# Reading a minibinder interface on a DUF3892 domain protein

The residue to look at first on this target is an asparagine in an exposed strand, because the binder reaches it from two sides: a strand pairs with it, and a helix covers it. The target is a bacterial DUF3892 domain-containing protein, and the binder is a 94-residue minibinder. Everything below, structures and outcomes alike, is a structure prediction model's view of the interface, not a lab result.

Target sequence: MAKIQKISLPNGETVEAEDIEITQTSEHWNQYLLEDGSLIKVKLVASKIVRVLDRYDHAGNPIYLVNSSNVIAVDSPDHLKRK

Starting binder sequence: GTPELTFNYTWLVTPDPDKPPKPVKFEVEGIKDFKEGFGSKEEFVKAALAAFKISVRVTFKTFLGKKPKEEDIKKVQKEVEKLLKEILKEVLAQ

Co-folded model of the target and the binder:
């Protein structure tokens, strides 16, 4: 049995949700070269997924809440950096 | 060191590929250290906003598994950007 927790939605409603274990992940660094020479590196990590109990969308699909951490590193040319 | 920001979201998601993720919570970590990596307030704010906008794009690409609609990305960017700008103002006040 997975753990059940209470979560507040933005509309003020409190719902019960079941923790769902992540069994496999595939995570990659995305890189974006900007026109000013900066390189932005982004990695998204999904850290926690819960399924909202007894709640479904209009098509009968389950509803999930996903916590993600988007880590962004910025590597800029020297002329854009602090002296 | 390379300046680094972490954007923490809670997303409401369904397994419908036409339903974009909806943000229900937003937090930022590392913003004070990130500020130290820039020479001016303008450069710091510009970089933080650019990083934020990219984080939303990456999230949509990751969760939908297909090319997301630009209008859906911009809607979420606009909704959360106000919160980020308040955080940026607070950091700059110190």
């Amino acid at each position: 049995m997975a753990k059940i927790q209470k979560i507040s939605l933005p509309n003020g409603e409190t719902v019960e949700a079941e923790d769902i274990e992540i069994t496999q992940t595939s995570e990659h660094w995305n890189q974006y070269l900007l026109e000013d020479g900066s390189l932005i590196k982004v990695k998204l990590v999904a850290s926690k997924i819960v399924r909202v109990l007894d709640r479904y969308d209009h098509a009968g699909n389950p509803i999930y809440l996903v916590n993600s951490s988007n880590v962004i590193a910025v590597d800029s040319p020297d002329h854009l950096k602090r002296k | 060191g390379t300046p680094e920001l972490t954007f923490n979201y809670t997303w409401l998601v369904t397994p419908d590929p036409d339903k974009p993720p909806k943000p229900v919570k937003f937090e930022v970590e590392g913003i004070k250290d990130f500020k130290e990596g820039f020479g001016s307030k303008e450069e710091f704010v510009k970089a933080a906003l650019a990083a934020f906008k990219i984080s939303v794009r990456v999230t949509f690409k990751t969760f939908l598994g297909k090319k997301p609609k630009e209008e859906d990305i911009k809607k979420v960017q606009k909704e959360v950007e106000k919160l980020l700008k308040e955080i940026l103002k607070e950091v700059l006040a110190q």

That asparagine is target N70. In the starting design, binder strand 1 runs along the target strand holding it. L5, F7, Y9, W11 and V13 make backbone hydrogen bonds with target I72, N70, S68, V66 and Y64, in that order. Binder helix 2 covers the greasy patch of Y32, I40, V42 and L44, while E36 on helix 1 forms a salt bridge with target R82. Each variant below is built on the best design so far, which at first is this one.

## 1. Strand 1 and strand 2

With F7Y, L12F, V13L and V24T in place, the binder is predicted to underperform the best design so far, which stays unchanged. Before, F7 lay on target I72, L12 on I63 and L65, V13 on V66, and V24 on P10. The model doesn't place the new side chains confidently, so their contacts can't be read. One possible reason is size: L12F and V13L both add bulk to a closely paired strand.

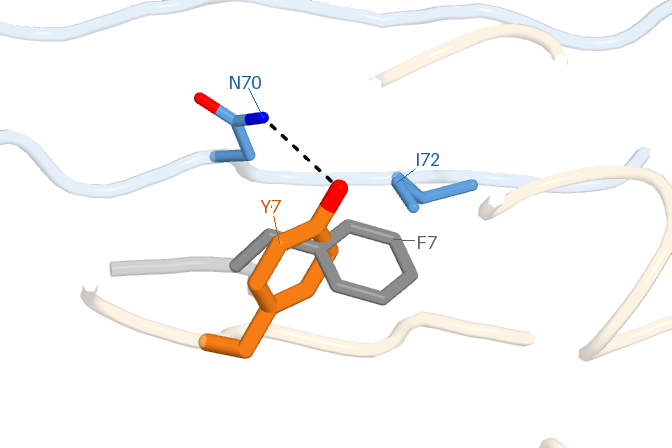
Close-up of F7Y beside target N70 and I72, with the old side chain in gray, the new one in orange and the target residues in blue. Throughout, dashed lines are the polar contacts of just the one model drawn; the discussion ignores those that don't recur across predictions.

## 2. Strand 1, a loop and helix 1

Affinity annotation (L5V, F7W, D16E, E36Y): a predicted decline from the best design so far, which is kept. L5 and F7 are strand residues paired with target I72 and N70. D16, in a loop, sits near target D57, which has the same charge, and D16E leaves that charge in place. E36Y probably matters more, since tyrosine lacks the negative charge that paired with R82. The variant's own pose is too uncertain to confirm this.

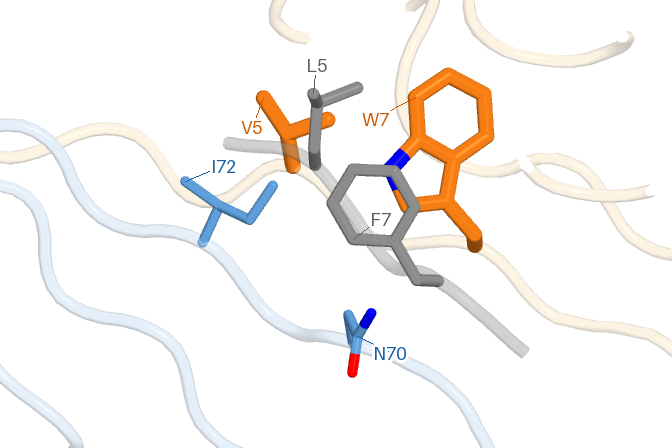
Close-up of F7W and L5V with target N70 and I72.

## 3. Both ends of strand 1, plus helix 2

Modeling suggests that, upon E4W, L12F, V13Y and V58F, the binder loses affinity for the target, so the best design so far stands. E4 touched target V71 and A73 from the loop before strand 1. V58, on helix 2, nestled against Y32, V42 and L44. All four replacements are large aromatics, and crowding is a reasonable guess, though no single mutation can be blamed.

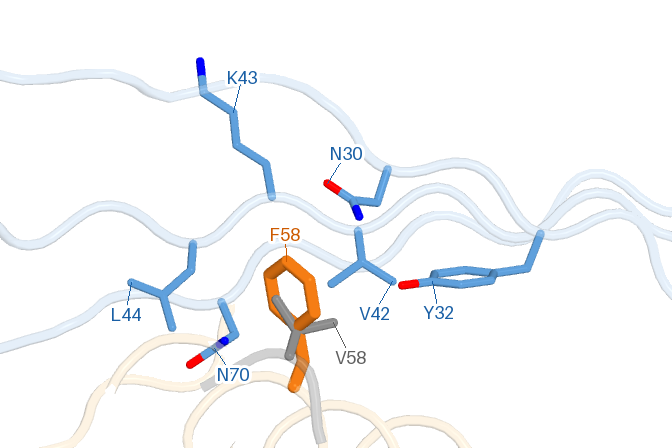
Close-up of V58F with target N30, Y32, V42, K43, L44 and N70.

## 4. Strand 1 and the loop after it

With T6Y, T10N, T14W and P15W in place, the binder is expected to fall behind the best design so far, which carries on. T6 touched target S69, T10 lay on L65 and hydrogen-bonded to N67, T14 met I63, and P15 covered N61, P62 and Y64. Three of the replacements are bulky aromatics in place of smaller residues, which may be too much for this edge. No reliable new contacts are available to test that.

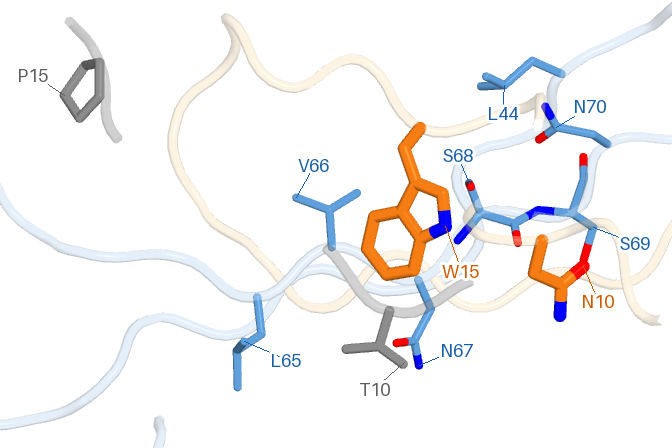
Close-up of P15W and T10N, laid onto the earlier design's pose, with target L44, L65, V66, N67, S68, S69 and N70.

## 5. Mid-strand and helix 1

Affinity annotation (T10N, W11Y, F34V, F38Y): a predicted decline, and the best design so far is retained. The W11 side chain hydrogen-bonded to target S68, F34 on helix 1 rested on V74, and F38 only grazed R82. F34V trades a large aromatic for a small side chain, so it may give up hydrophobic cover over V74. The mutations came together, so that remains a guess.

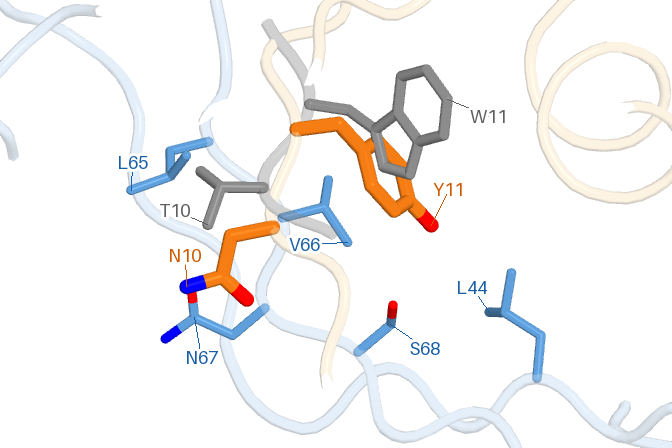
Close-up of W11Y and T10N with target L44, L65, V66, N67 and S68.

## 6. Strand 2 alone

Modeling suggests that, upon V24L, the binder retains its affinity for the target, and the best design so far isn't replaced. V24 sits on strand 2 against target P10, and leucine rests on the same proline. Swapping one hydrophobic side chain for another probably changes little here. T10 loses its contact with L65, with no visible effect on the predicted outcome.

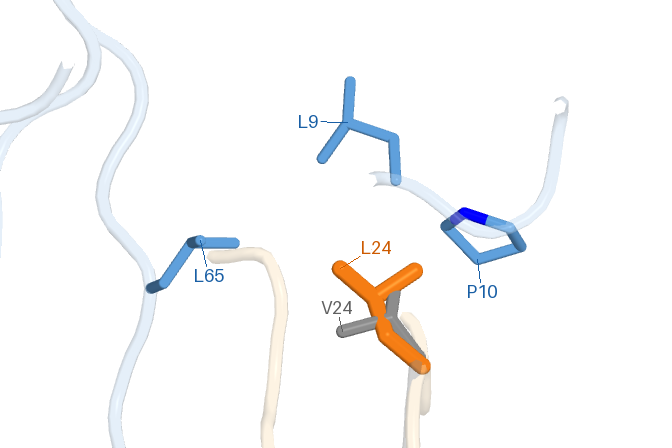
Close-up of V24L with target L9, P10 and L65.

## 7. Strand 1 again, with strand 2

With F7Y, L12F, V13M and V24L in place, the binder is predicted to do worse than the best design so far, which remains the base. V24L was neutral by itself on this same base, so the loss more likely comes from the strand 1 mutations or from the combination. F7, L12 and V13 had covered I72, I63, L65 and V66 on the target. The variant's contacts are unresolved, so the three can't be separated.

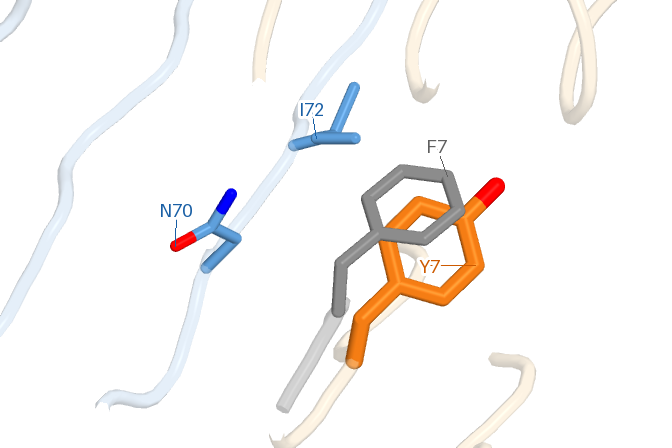
Close-up of F7Y with target N70 and I72.

## 8. The loop lysine and helix 2

Affinity annotation (K19R, A51E, I54Q, S55Y): a predicted decline, leaving the best design so far in place. K19 hydrogen-bonded to target H58 from its loop. On helix 2, A51 sat on I72, I54 on Y32 and I40, and S55 on N70. A51E and I54Q put a charge and a polar group where hydrophobic side chains had been, which plausibly suits that greasy surface poorly.

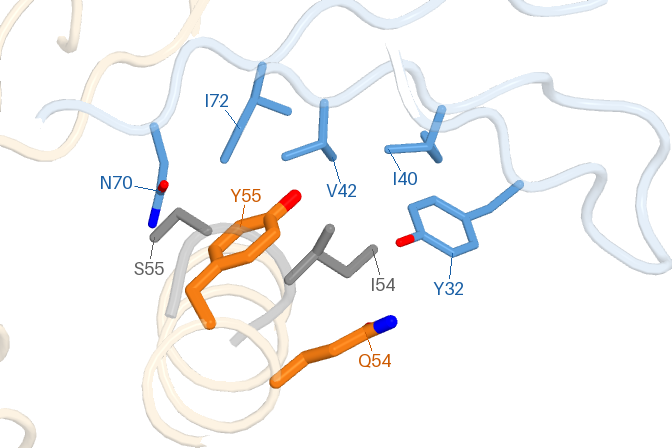
Close-up of S55Y and I54Q with target Y32, I40, V42, N70 and I72.

## 9. Strand 1 and the helix 2 face

Modeling suggests that, upon N8G, V13F, A51G and F63D, the binder loses affinity for the target, and the best design so far holds. N8 hydrogen-bonded to target S69, V13 and F63 both rested on V66, and A51 touched I72. F63D is the starkest change: a negative charge replaces an aromatic ring against a valine, a likely contributor among four.

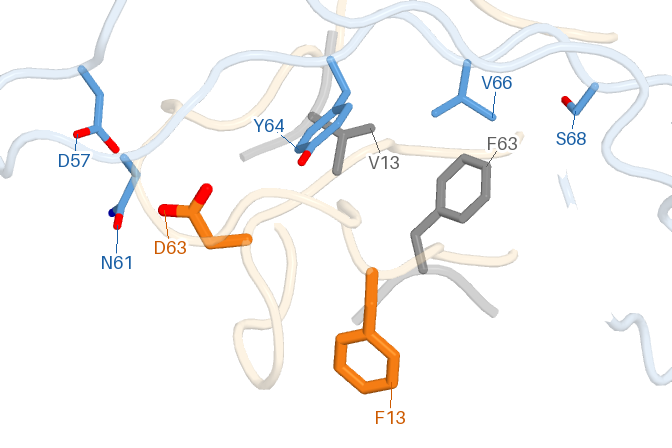
Close-up of V13F and F63D, laid onto the earlier design's pose, with target D57, N61, Y64, V66 and S68.

## 10. Strand 1, one position

With T6I in place, the binder is predicted to outbind the best design so far, and T6I is carried forward. T6 touched only target S69, whereas I6 covers both S69 and V71. The larger hydrophobic side chain probably suits V71, and as the only mutation it earns the credit. The binder's first residues shift too: G1 gains a backbone hydrogen bond to D75, and T2 takes over from P3 in backbone pairing with V74.

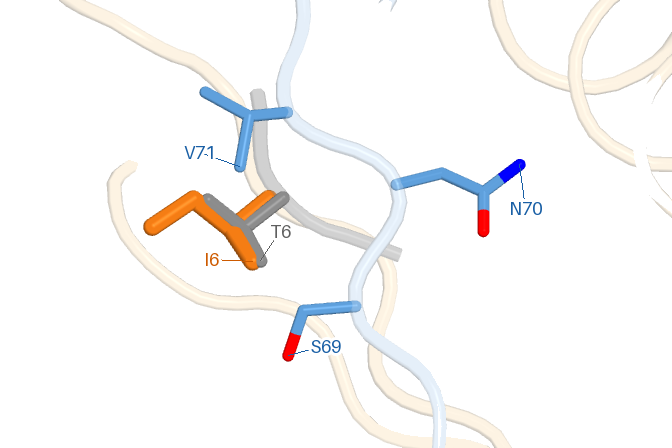
Close-up of T6I with target S69, N70 and V71.

## 11. Strand 1 and helix 2

Affinity annotation (L5I, Y9P, I54V, T59P): a large predicted decline from the best design so far, which keeps T6I. Y9 paired with target S68 through its backbone and lay on N70, while T59 on helix 2 touched L44. Proline generally fits badly inside a paired strand or a helix, so Y9P and T59P are the natural suspects, though neither was tried alone.

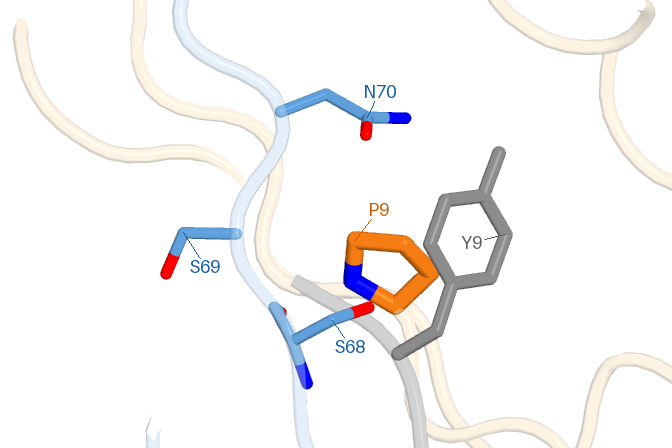
Close-up of Y9P with target S68, S69 and N70.

## 12. The N-terminal loop, strand 1 and a distant loop

Modeling suggests that, upon E4D, F7L, V13W and F38N, the binder loses much of its affinity for the target, so the best design so far is unchanged. F7 covered I72 and V13 covered V66. F7L removes an aromatic ring and V13W adds a very large one, so both probably disturb the fit along the strand. The share of each is unknown.

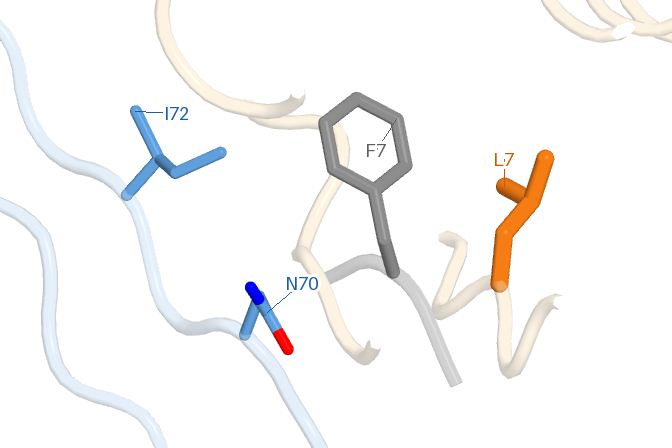
Close-up of F7L, laid onto the earlier design's pose, with target N70 and I72.

## 13. Loops and the salt bridge

With E4T, K19D, E36D and F38Q in place, the binder is predicted to fall far short of the best design so far, which stays. E4 touched target V71, K19 and F38 had only marginal contact with H58 and R82, and E36 held its salt bridge with R82. Aspartate keeps the charge but is shorter, so E36D may weaken that bridge. The model's pose is too unsure to tell.

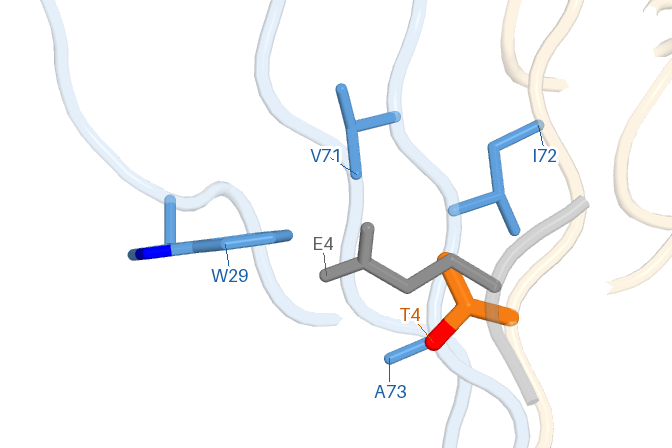
Close-up of E4T with target W29, V71, I72 and A73.

## 14. Two loops, strand 1 and helix 2

Affinity annotation (E4K, W11I, D16Y, S55N): a large predicted decline, with the best design so far kept. W11 hydrogen-bonded to target S68 through its side chain, and S55 on helix 2 made a backbone hydrogen bond to N70. Isoleucine has no polar side-chain group, so W11I can't replace the S68 bond, which may be part of the loss.

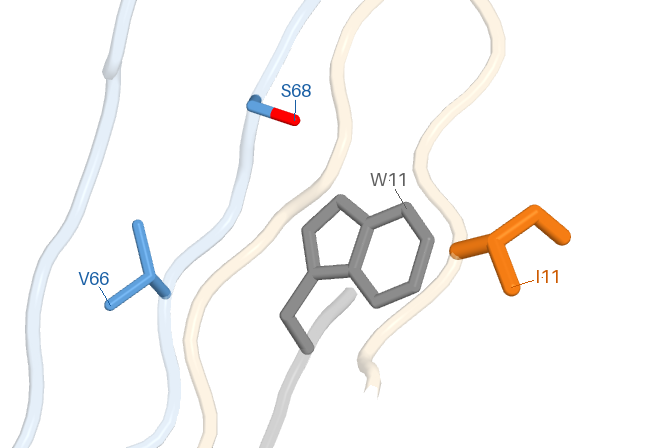
Close-up of W11I, laid onto the earlier design's pose, with target V66 and S68.

## 15. Three loops and helix 2

Modeling suggests that, upon E4I, T14L, F38K and I54F, the binder loses much of its affinity for the target, and the best design so far persists. I54 was the main contact of the four, covering Y32 and I40 from helix 2, while T14 merely brushed D57 and P62. The bulkier phenylalanine may not fit that pocket, but the other three changes cloud the reading.

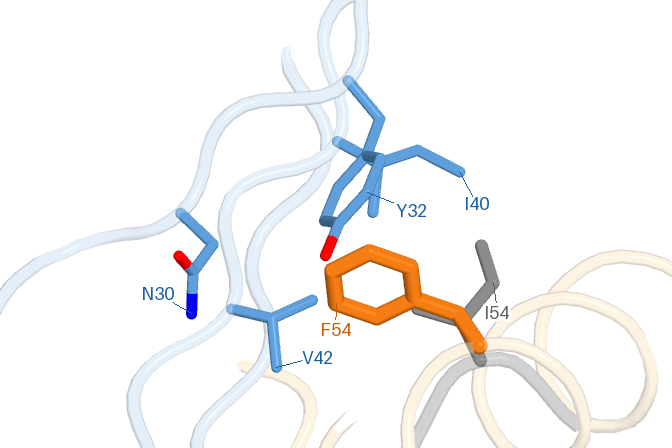
Close-up of I54F, laid onto the earlier design's pose, with target N30, Y32, I40 and V42.

## 16. The loops near D57, helix 1 and helix 2

With T14S, K19D, G37S and I54L in place, the binder is predicted to outbind the best design so far, and all four are carried forward. S14 now hydrogen-bonds to target D57. D19 hydrogen-bonds to H58, despite sitting near the like-charged D57. L54 covers Y32 and V42, where I54 covered Y32 and I40, and S37 has only marginal contact with R82. Small polar groups plausibly suit this polar corner, but the credit is shared.

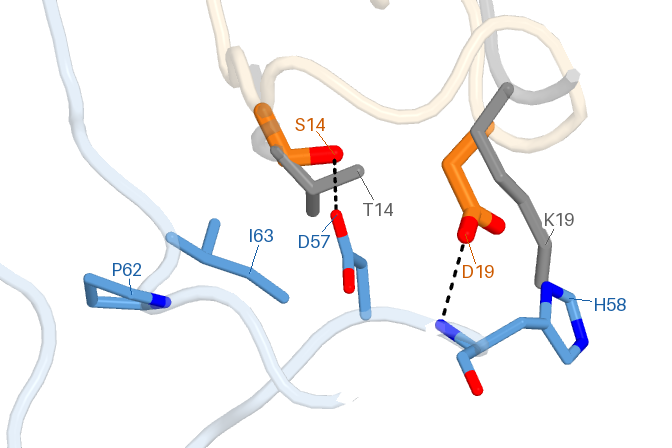
Close-up of T14S and K19D with target D57, H58, P62 and I63.

## 17. Strand 1 and helix 2

Affinity annotation (T10V, A47M, A50T, K61L): a predicted improvement over the best design so far, so all four are kept. V10 gives up the hydrogen bond to target N67 but stays on L65. On helix 2, M47 newly reaches L34, I40 and V74, and T50 reaches I40, while L61 touches nothing. The added hydrophobic cover from M47 probably helps, though the variant doesn't isolate it.

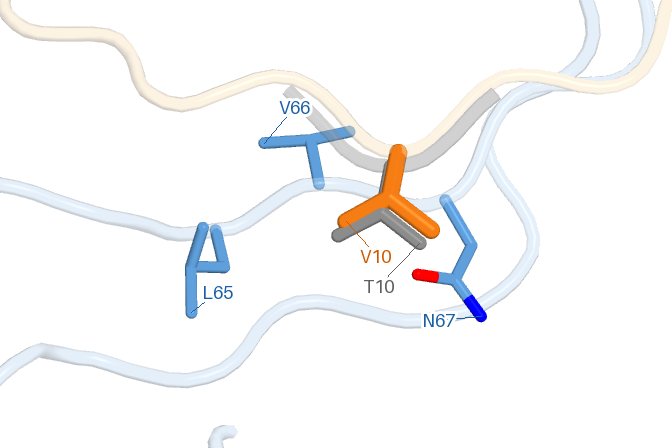
Close-up of T10V with target L65, V66 and N67.

## The final design

The last variant is the overall best, and it is predicted to be far better than the starting design.

Final binder sequence: GTPELIFNYVWLVSPDPDDPPKPVKFEVEGIKDFKESFGSKEEFVKMALTAFKLSVRVTFLTFLGKKPKEEDIKKVQKEVEKLLKEILKEVLAQ

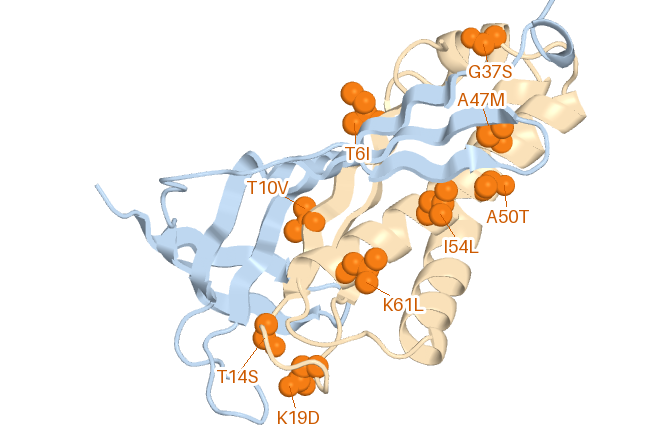
The whole final complex, target in pale blue and binder in pale orange, with the side chains that differ from the start shown as orange spheres.

## What this target wants from a binder

The predictions favor a strand that pairs with target residues 64 to 72, with L5, F7, Y9, W11 and V13 left alone. Every replacement tried at those five positions sat in a losing variant, though always in company. V13 met only larger residues, so a small side chain looks safest there. Position 6 gives the clearest lesson: isoleucine, tested alone, beats threonine by reaching V71. At position 10, valine over L65 appears in a winning group and asparagine only in losing ones.

Helix 2 should offer hydrophobic side chains of moderate size to Y32, L34, I40, V42 and L44. Leucine at 54 came through in a winning group, while glutamine, valine and phenylalanine did not. M47 looks useful, and A51, V58 and F63 are best kept. S55 and T59 serve N70 with hydrogen bonds.

Near D57 and H58, small polar residues such as S14 and D19 are favored, but with some doubt, since K19D also appeared in a losing group. E36 should stay to pair with R82. Position 24 tolerates valine or leucine against P10.

The changes to avoid are charges facing the hydrophobic patch, prolines within the strand or helix, and large aromatics crowded along the strand edge. All three warnings rest on grouped mutations, so they are leanings rather than rules.